Our starting design was a 94-residue, largely helical minibinder, and its model never settled into a convincing position on the target. That target was the PolC-type DNA polymerase III of an unclassified Lactobacillus, possibly just one domain of it.

The target sequence: MTLNFVAIDFETGNNERSSACSLGLAVVRNSEIQDSFYSLINPPTPITPDTQKIHGISNEDVANAPTFDQIWPHIQYFFKQDCLVAAHNAPFDLGVLRATANYYNIYFEPVLSIDTVTTSRKLYPEIRRHSLDAMTRYLKIDLPHHHRSIDDAIACAQILLTQEKHFGDFVLKGMVRSF

The starting binder: MKEEERLRKLLAAIVEALEASRNPRLRALAPELREIAREPDVERLRREAASLLGESSSEEDAREVMRYVDRHGGPSFAKFKGDLLADYDGDDDQ

Co-folded model of the target and the binder:
């Protein structure tokens, strides 16, 4: 019994939901991370100094990066109706995904989603914090560069896999939502 | 660690949810899961519970059961003590 999913993490350049400036994606099949994808994104609006301080991505770094519509053909398979998408605070990352796609007139059907903040709060209610860094520390999961989207996406995938191993798929399937 | 204790409390809540289900197929799982929940070896407990629930339930079944658990979960499941804002991608410096 296994979950198959993709874990995603976006960094944004400013307060606009369409300002995705990097994407990390980890493909999980048969309870293993089998593939990963990382790209910088040239966002439609500039990266602000405040967000740059968090993730380290400058406007110069993204000036020659692909735009999201150039990335979408390579990843669109993972965002079909039957596909499960995981993220740590999934409403944020799926909101960023949809807003960034919509900026380029890309529309896709609702996906299945699972939020590892929600799963962590329900499965580990006695710990004080369920942030990505707190959960990786608690579960002894490696997080080498927090706020680097591929490292954060991989960590999210590993949190969910650890939860699957400890508690089984039934509980996790019960936390799946449409987005 | 508290993971085994948490798992056992969760399985007990799932048994109660299965007993309360209007779906006779789900109700029929409750006695088997109750017996599995007595297993003292946590690794065998995990495997047997996952096998039973995976073979006999869909994603929709799991959502029904977990909605019941959320509504009727006791203090041991529903109790949360944390800074809710701190869960969103913040640094957790020790």
């Amino acid at each position: 019994m296994t979950l198959n999913f993709v874990a995603i993490d976006f960094e944004t350049g400013n307060n606009e939901r369409s300002s995705a400036c990097s994407l990390g994606l980890a493909v999980v099949r048969n309870s293993e991370i089998q593939d990963s994808f990382y790209s910088l994104i040239n966002p439609p609006t500039p990266i602000t100094p405040d967000t740059q301080k968090i993730h380290g991505i400058s406007n110069e770094d993204v000036a020659n990066a692909p735009t999201f519509d150039q990335i979408w053909p390579h990843i669109q398979y993972f965002f079909k109706q039957d596909c499960l998408v995981a993220a740590h605070n999934a409403p944020f990352d799926l909101g960023v995904l949809r807003a960034t796609a919509n900026y380029y007139n890309i529309y896709f059907e609702p996906v299945l989603s699972i939020d590892t903040v929600t799963t962590s709060r329900k499965l580990y209610p006695e710990i004080r914090r369920h942030s990505l860094d707190a959960m990786t520390r608690y579960l002894k999961i490696d997080l080498p560069h927090h706020h680097r989207s591929i490292d954060d996406a991989i960590a999210c995938a590993q949190i969910l896999l650890t939860q699957e191993k400890h508690f089984g798929d039934f509980v996790l399937k019960g936390m799946v939502r449409s987005f | 660690m508290k993971e085994e204790e948490r798992l056992r409390k969760l399985l007990a809540a799932i048994v109660e949810a299965l007993e309360a289900s209007r779906n006779p197929r789900l109700r029929a799982l409750a006695p088997e899961l109750r017996e599995i929940a007595r297993e003292p070896d946590v690794e065998r407990l995990r495997r047997e519970a996952a096998s039973l629930l995976g073979e006999s339930s869909s994603e929709e079944d799991a959502r029904e059961v977990m909605r019941y658990v959320d509504r009727h979960g006791g203090p041991s499941f529903a109790k949360f003590k944390g800074d809710l804002l701190a869960d969103y991608d913040g640094d957790d410096d020790q």

Every structure and every verdict on binding here came from computation, with nothing measured. Each trial made swaps in the binder and was compared with the best design so far, which we'll call the reference.

## Trial 1: Ile14 and Leu84

With valine in place of Ile14 and serine in place of Leu84, predicted affinity stayed about level with the reference. These swaps trimmed a side chain in the first helix and made a loop residue polar. Neither design had a dependable pose, so there were no contacts to compare, and we kept the original.

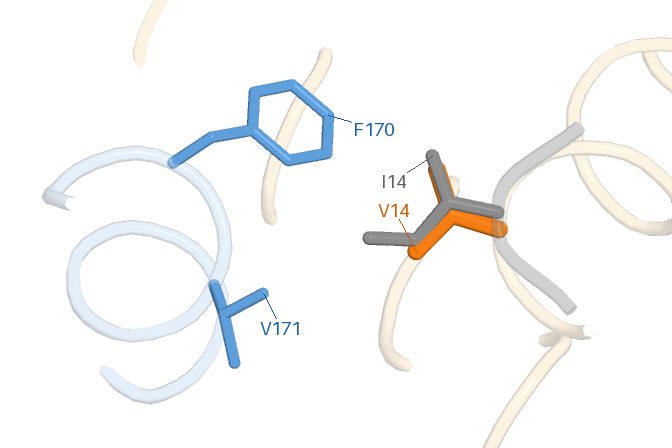
Valine in place of Ile14 with target Phe170 and Val171, the old side chain in gray, the new in orange and the target's residues in blue. Here and below, any dashes link polar atoms that lie close in one sampled model; only those that persist from model to model count as bonds in the text.

## Trial 2: Leu53 and Phe80

Next came phenylalanine in place of Leu53 and serine in place of Phe80, and the computed affinity came out ahead. A definite pose appeared, with Phe53, in the third helix, resting against the target's Phe170. Ser80, in the fifth helix, made no lasting contact. Covering an exposed aromatic ring is generally favorable, but either swap could have helped. Both went forward.

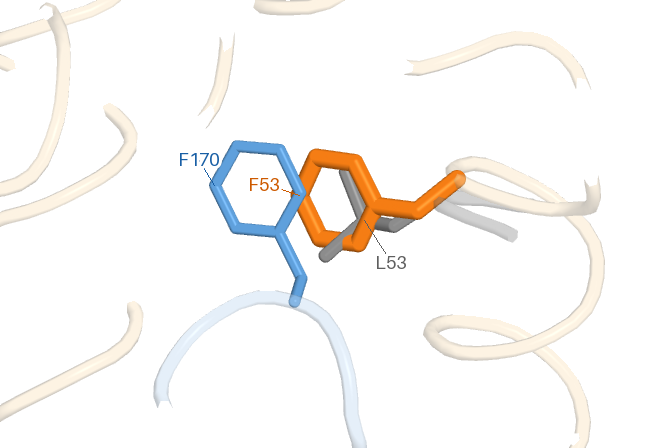
Phenylalanine in place of Leu53, shown with target Phe170.

## Trial 3: Ser56, Leu85 and Tyr88

Given arginine in place of Ser56, phenylalanine in place of Leu85 and asparagine in place of Tyr88, the binder was predicted to perform much like the reference. None of the new side chains engaged the target, and Tyr88's packing against target Asn89 was gone. As the pose moved, binder Phe77 traded target Pro125 for Lys122, and binder Lys79 lost its hydrogen bonds to target Arg128 and His130. Those contacts seemed dispensable or compensated. The reference stood.

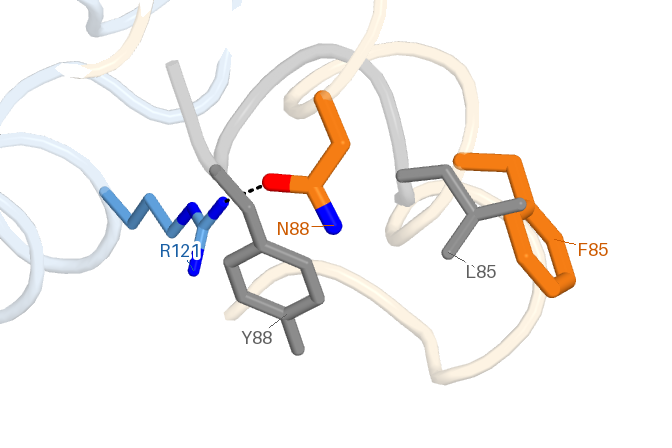
Asparagine in place of Tyr88 and phenylalanine in place of Leu85, with target Arg121 and the old binder laid onto the new pose.

## Trial 4: Pro24

With alanine in place of Pro24, the binder was expected to bind just about as before. Neither residue held on to the target from this spot in the second helix, which may explain the indifference. We did not keep the swap.

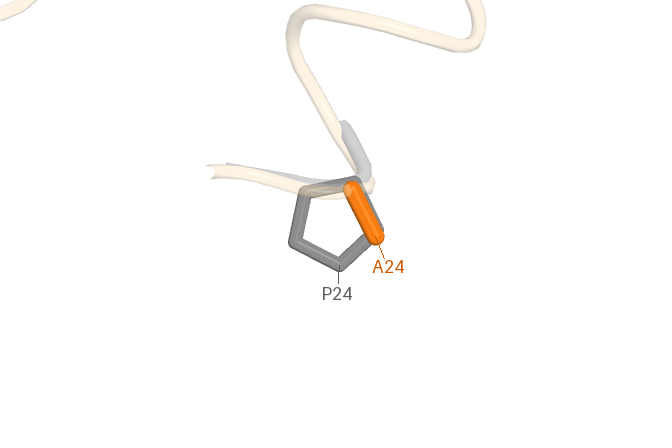
Alanine in place of Pro24, with no target residue near enough to draw.

## Trial 5: Asp87 and Asp91

With threonine in place of Asp87 and asparagine in place of Asp91, predicted affinity sank far below the reference. The pose became unreliable. Asp87 had lain against the target's Arg121 and His130, forming a salt bridge to the arginine and a hydrogen bond to the histidine's backbone; Asp91 had no regular partner. Removing negative charge near that basic patch was a plausible cause, though the swaps were not separated. Both were dropped.

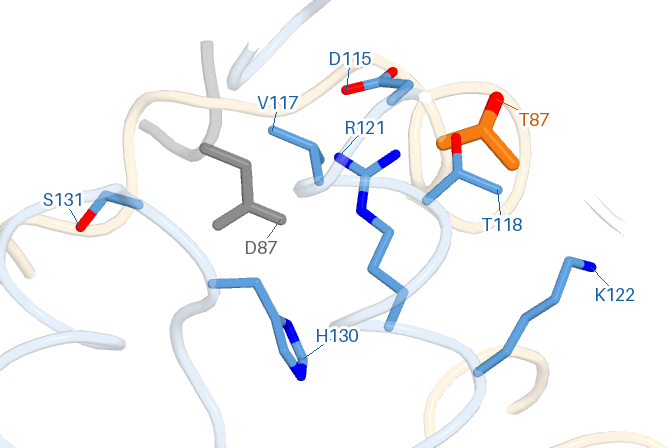
Threonine in place of Asp87, laid onto the earlier pose, with target residues including Arg121, Lys122 and His130.

## Trial 6: Ser57 and Ser80

The variant with methionine in place of Ser57 and histidine in place of Ser80 came out far behind in computed affinity. It had no trustworthy pose. Ser57, in a loop, had sat against the target's Phe170, while Ser80 had been free of the target. Both replacements were larger, so crowding at either site was possible. The serines stayed.

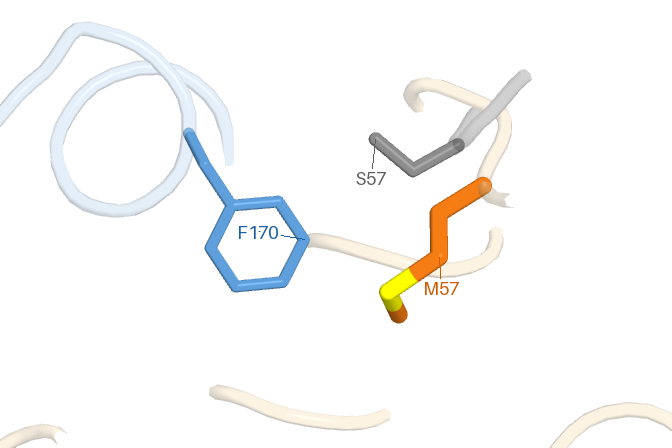
Methionine in place of Ser57, shown with target Phe170.

## Trial 7: Arg6, Pro24 and Ser56

With methionine in place of Arg6, alanine in place of Pro24 and arginine in place of Ser56, the binder was predicted to outperform the reference. Arg6, in the first helix, had lain against target Pro125 and Phe167; methionine kept those and reached Leu123 too. Binder Lys2 and Glu3 picked up target Glu126 and Phe167 respectively, while binder Leu10 and Asp70 let go of target Val171 and Lys122.

A flexible, uncharged chain plausibly suited that greasy patch. The other new residues made no lasting contact, but methionine was never tested alone. All three were carried forward.

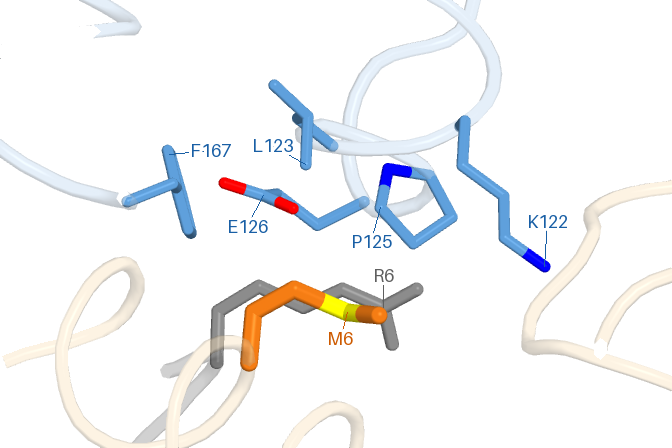
Methionine in place of Arg6, with target residues including Leu123, Pro125 and Phe167.

## Trial 8: Leu85

With phenylalanine in place of Leu85, the modelled binder bound more avidly. Yet this loop position had no stable target contact before or after. The pose shifted, binder Leu10 regained target Val171, and binder Lys79 left the like-charged target Arg121, giving up hydrogen bonds to target Arg128 and His130. The benefit was presumably indirect and depended on context, since this swap had been part of the neutral third trial. This became the reference.

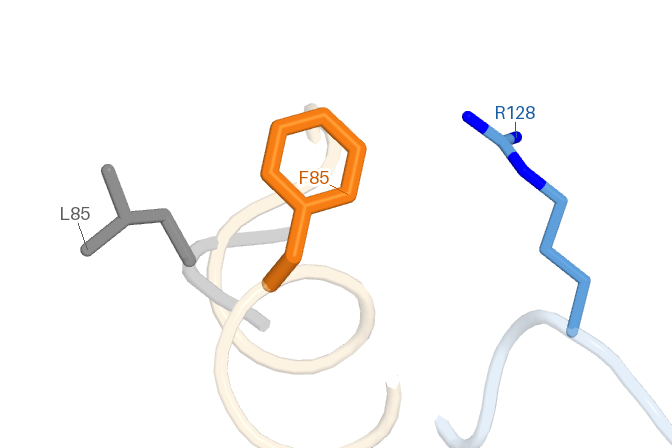
Phenylalanine in place of Leu85, with target Arg128 and the old binder laid onto the new pose.

## Trial 9: Met6 and Arg46

With leucine in place of Met6 and glutamate in place of Arg46, predicted affinity fell far below the reference. No clear pose survived. Met6 had covered target Phe167, and Arg46, in the third helix, had lain along target His166 and hydrogen-bonded to its backbone. Glutamate cannot donate such a bond, and branched leucine might have fitted differently. Neither was kept.

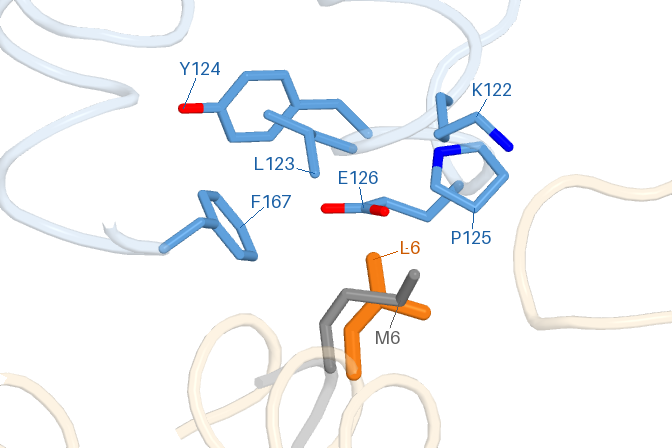
Leucine in place of Met6, with target residues including Leu123, Pro125 and Phe167.

## Trial 10: Arg46 and Ala86

Asparagine in place of Arg46, with threonine in place of Ala86, came out behind in computed affinity. Asn46 hydrogen-bonded to the backbone of target Lys165 and His166 but lacked arginine's packing on the histidine. Position 86 stayed off the target. Binder Tyr88 gained target Asn89, while binder Ser57 lost target Phe170. Hydrogen bonding alone perhaps could not replace arginine's long reach, and the reference held.

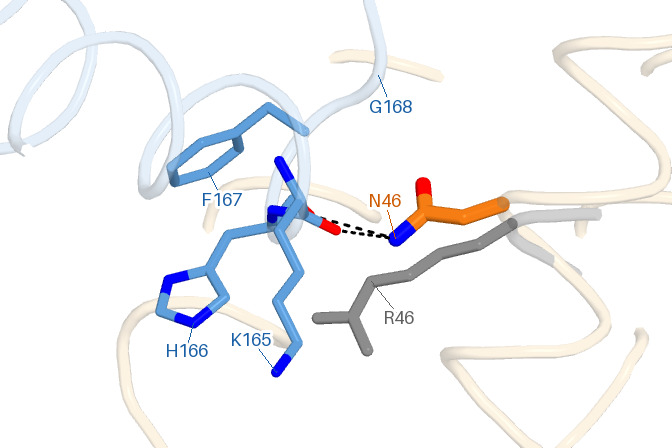
Asparagine in place of Arg46, with target residues including Lys165 and His166.

## Trial 11: Ser51 and Lys81

With arginine in place of Ser51 and glutamine in place of Lys81, the binder was predicted to beat the reference. The pose moved, but neither helical position touched the target consistently, before or after, so the contacts did not explain the gain. Both swaps went forward.

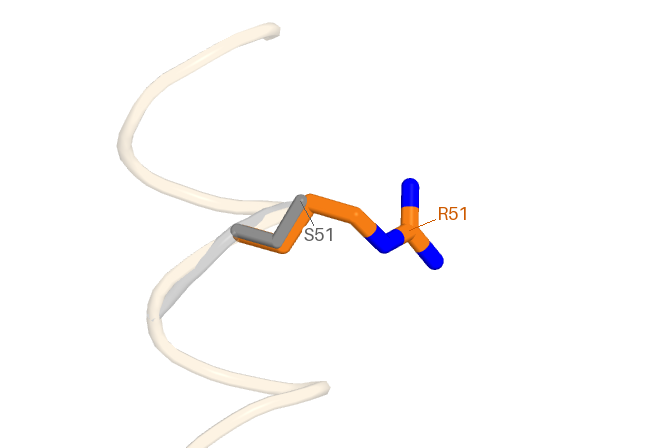
Arginine in place of Ser51, with no target residue close enough to show.

## Trial 12: Met66 and Asp92

With histidine in place of Met66 and leucine in place of Asp92, the binder was expected to bind far less avidly. Met66, in the fourth helix, had nestled against target Val171 and Gly174. Histidine kept those and added packing and a backbone hydrogen bond with target Phe170, while position 92 stayed unengaged. But the pose shifted, bringing binder Asp89 near target Asp133. That repulsion, or a polar ring on a nonpolar surface, may have outweighed the added contacts. We discarded both.

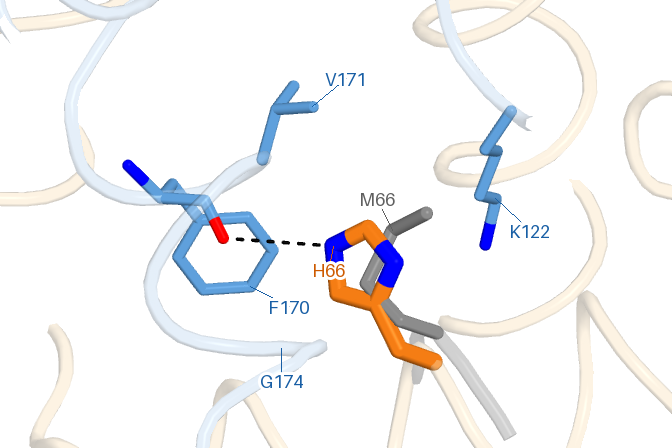
Histidine in place of Met66, with target Lys122, Phe170, Val171 and Gly174.

## Trial 13: Lys2 and Leu7

With proline in place of Lys2 and phenylalanine in place of Leu7, predicted affinity rose above the reference. Lys2 had rested on target Glu126; proline only grazed that residue and Tyr138. Phe7, like the leucine, met target Phe167, now ring against ring. Far along the chain, binder Asp91 gained packing and a backbone hydrogen bond with target His130. Aromatic packing may have helped, as may proline at the start of a helix. Both were retained.

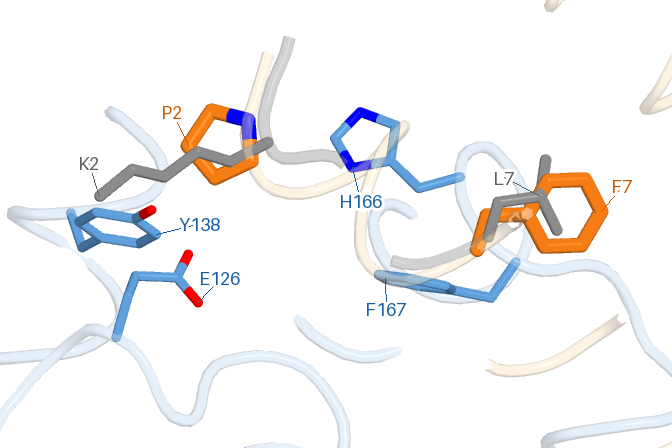
Phenylalanine in place of Leu7 and proline in place of Lys2, with target Glu126, Tyr138, His166 and Phe167.

## Trial 14: Phe7, Ala62 and Asp89

Valine in place of Phe7, valine in place of Ala62 and tyrosine in place of Asp89 together came out far behind in computed affinity. The model no longer placed the binder reliably. Phe7 had covered target Phe167, Ala62 had tucked against target Phe170 and Lys173, and Asp89 had brushed target Arg121. Lost coverage, crowding or lost charge could each have contributed. None was kept.

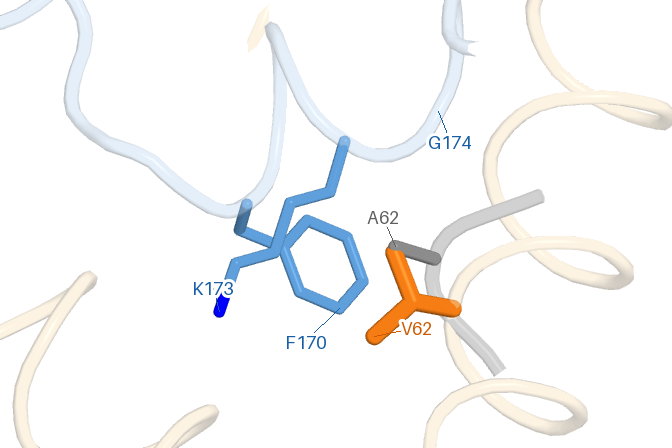
Valine in place of Ala62, laid onto the earlier pose, with target Phe170, Lys173 and Gly174.

## Trial 15: Ile14 and Phe77

With lysine in place of Ile14 and histidine in place of Phe77, the binder was predicted to underperform badly. Its pose was uncertain. Ile14 had pressed against target Phe170, and Phe77 against target Lys122 and Met175. Both swaps put polar groups where hydrophobic ones had packed, probably a poor trade. The reference remained.

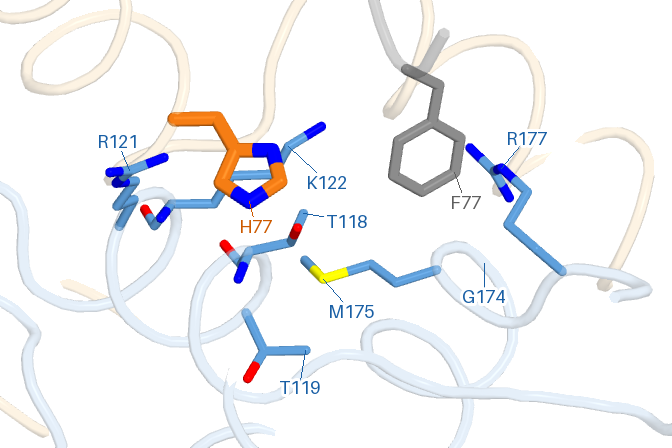
Histidine in place of Phe77, laid onto the earlier pose, with target residues including Lys122 and Met175.

## Trial 16: Arg46, Ser80 and Phe85

With lysine in place of Arg46, leucine in place of Ser80 and tyrosine in place of Phe85, the modelled binder bound far less avidly. Lysine kept arginine's packing on target His166 and its backbone hydrogen bond to target Lys165, but lost the bond to His166. Leu80 now skimmed target Lys122, and position 85 remained unengaged. The pose moved, and binder Asp91 lost its salt bridge to target Arg121 and its hold on His130. Larger residues at 80 had repeatedly accompanied poor predictions, hinting at a need for smallness, though never in isolation. We dropped all three.

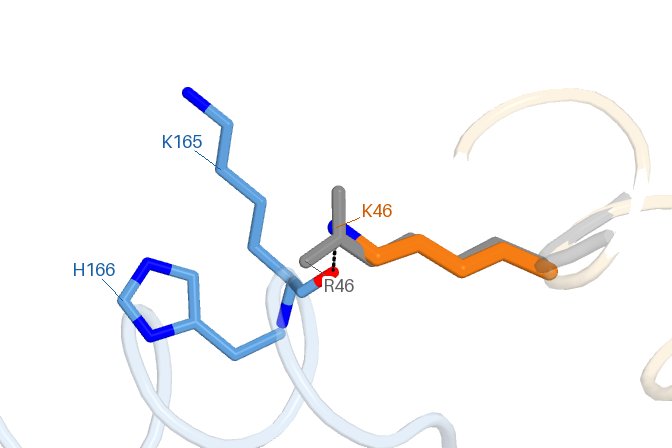
Lysine in place of Arg46, with target Lys165 and His166.

## Trial 17: Phe53

With leucine in place of Phe53, predicted affinity stayed roughly level with the reference. Leucine lay against target Phe170 as phenylalanine had, so a ring was apparently unnecessary here, hinting that Ser80 had mattered in the second trial. Binder Arg46 lost its bond to target Lys165, and binder Asp91 its salt bridge to target Arg121 and backbone bond to His130, at little apparent cost. Phe53 stayed.

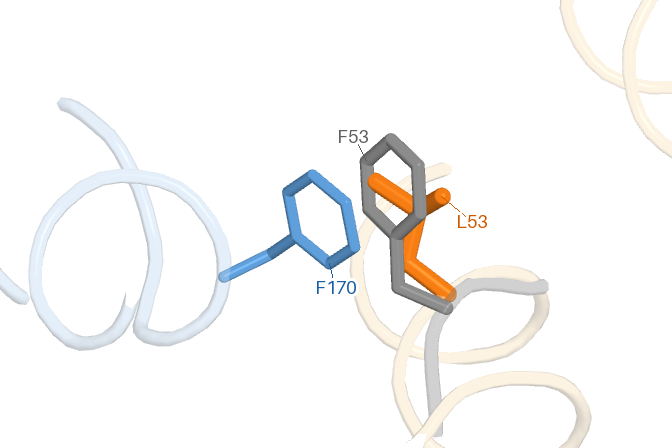
Leucine in place of Phe53, shown with target Phe170.

## Trial 18: Pro2 and Asp61

Arginine in place of Pro2, with methionine in place of Asp61, came out far behind in computed affinity. There was no credible pose. Pro2 had only grazed target Glu126 and Tyr138, and Asp61 target Phe170, so such light contacts hardly explained the drop. Neither swap was kept.

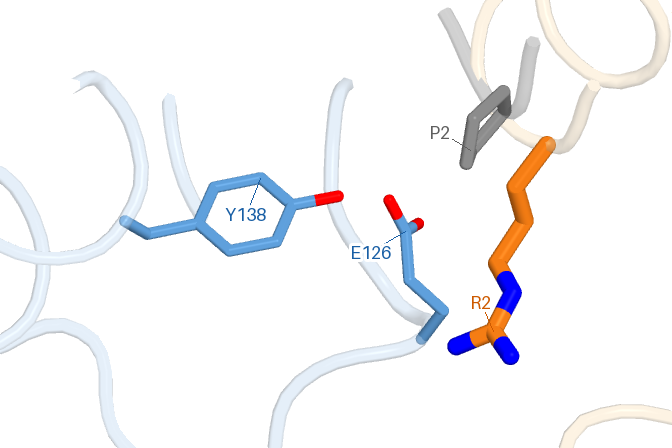
Arginine in place of Pro2, with target Glu126 and Tyr138.

## What the target asked for

The best design came from trial 13, with a confidently modelled interface and predicted binding far better than at the start. It carried Pro2, Met6, Phe7, Ala24, Arg51, Phe53, Arg56, Ser80, Gln81 and Phe85.

Its sequence: MPEEEMFRKLLAAIVEALEASRNARLRALAPELREIAREPDVERLRREAARLFGERSSEEDAREVMRYVDRHGGPSFAKSQGDLFADYDGDDDQ

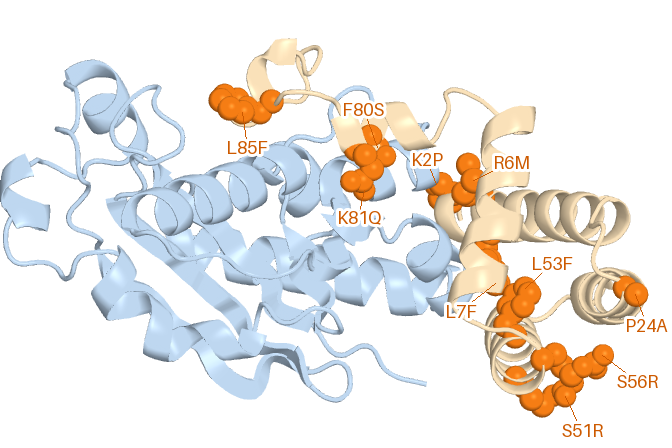
The final complex, with the target pale blue, the binder pale orange and side chains that differ from the start as orange spheres.

So what did the predictions favor? Chiefly, nonpolar cover for the target's Phe167 and Phe170. Binder Met6, Phe7 and Leu10 gathered on the first. Binder Ile14, Val65 and phenylalanine or leucine at 53 met the second, alongside small Ser57 and Ala62. Binder Met66 extended the cover to target Val171 and Gly174, and binder Phe77 to target Lys122 and Met175.

Around that core, they favored polar partners: arginine at binder position 46 for the backbone of target Lys165 and His166, binder Asp70 for target Lys122, binder Tyr88 for target Asn89 and Asp115, and an acidic binder tail facing target Arg121 and His130, finally through Asp91. Phenylalanine at binder position 85 helped without a direct contact.

What to avoid was less certain, since those swaps came in groups. The predictions went against designs that put polar residues at binder positions 14, 66 or 77, enlarged 57, 62 or 80, replaced Arg46, or stripped negative charge from the tail.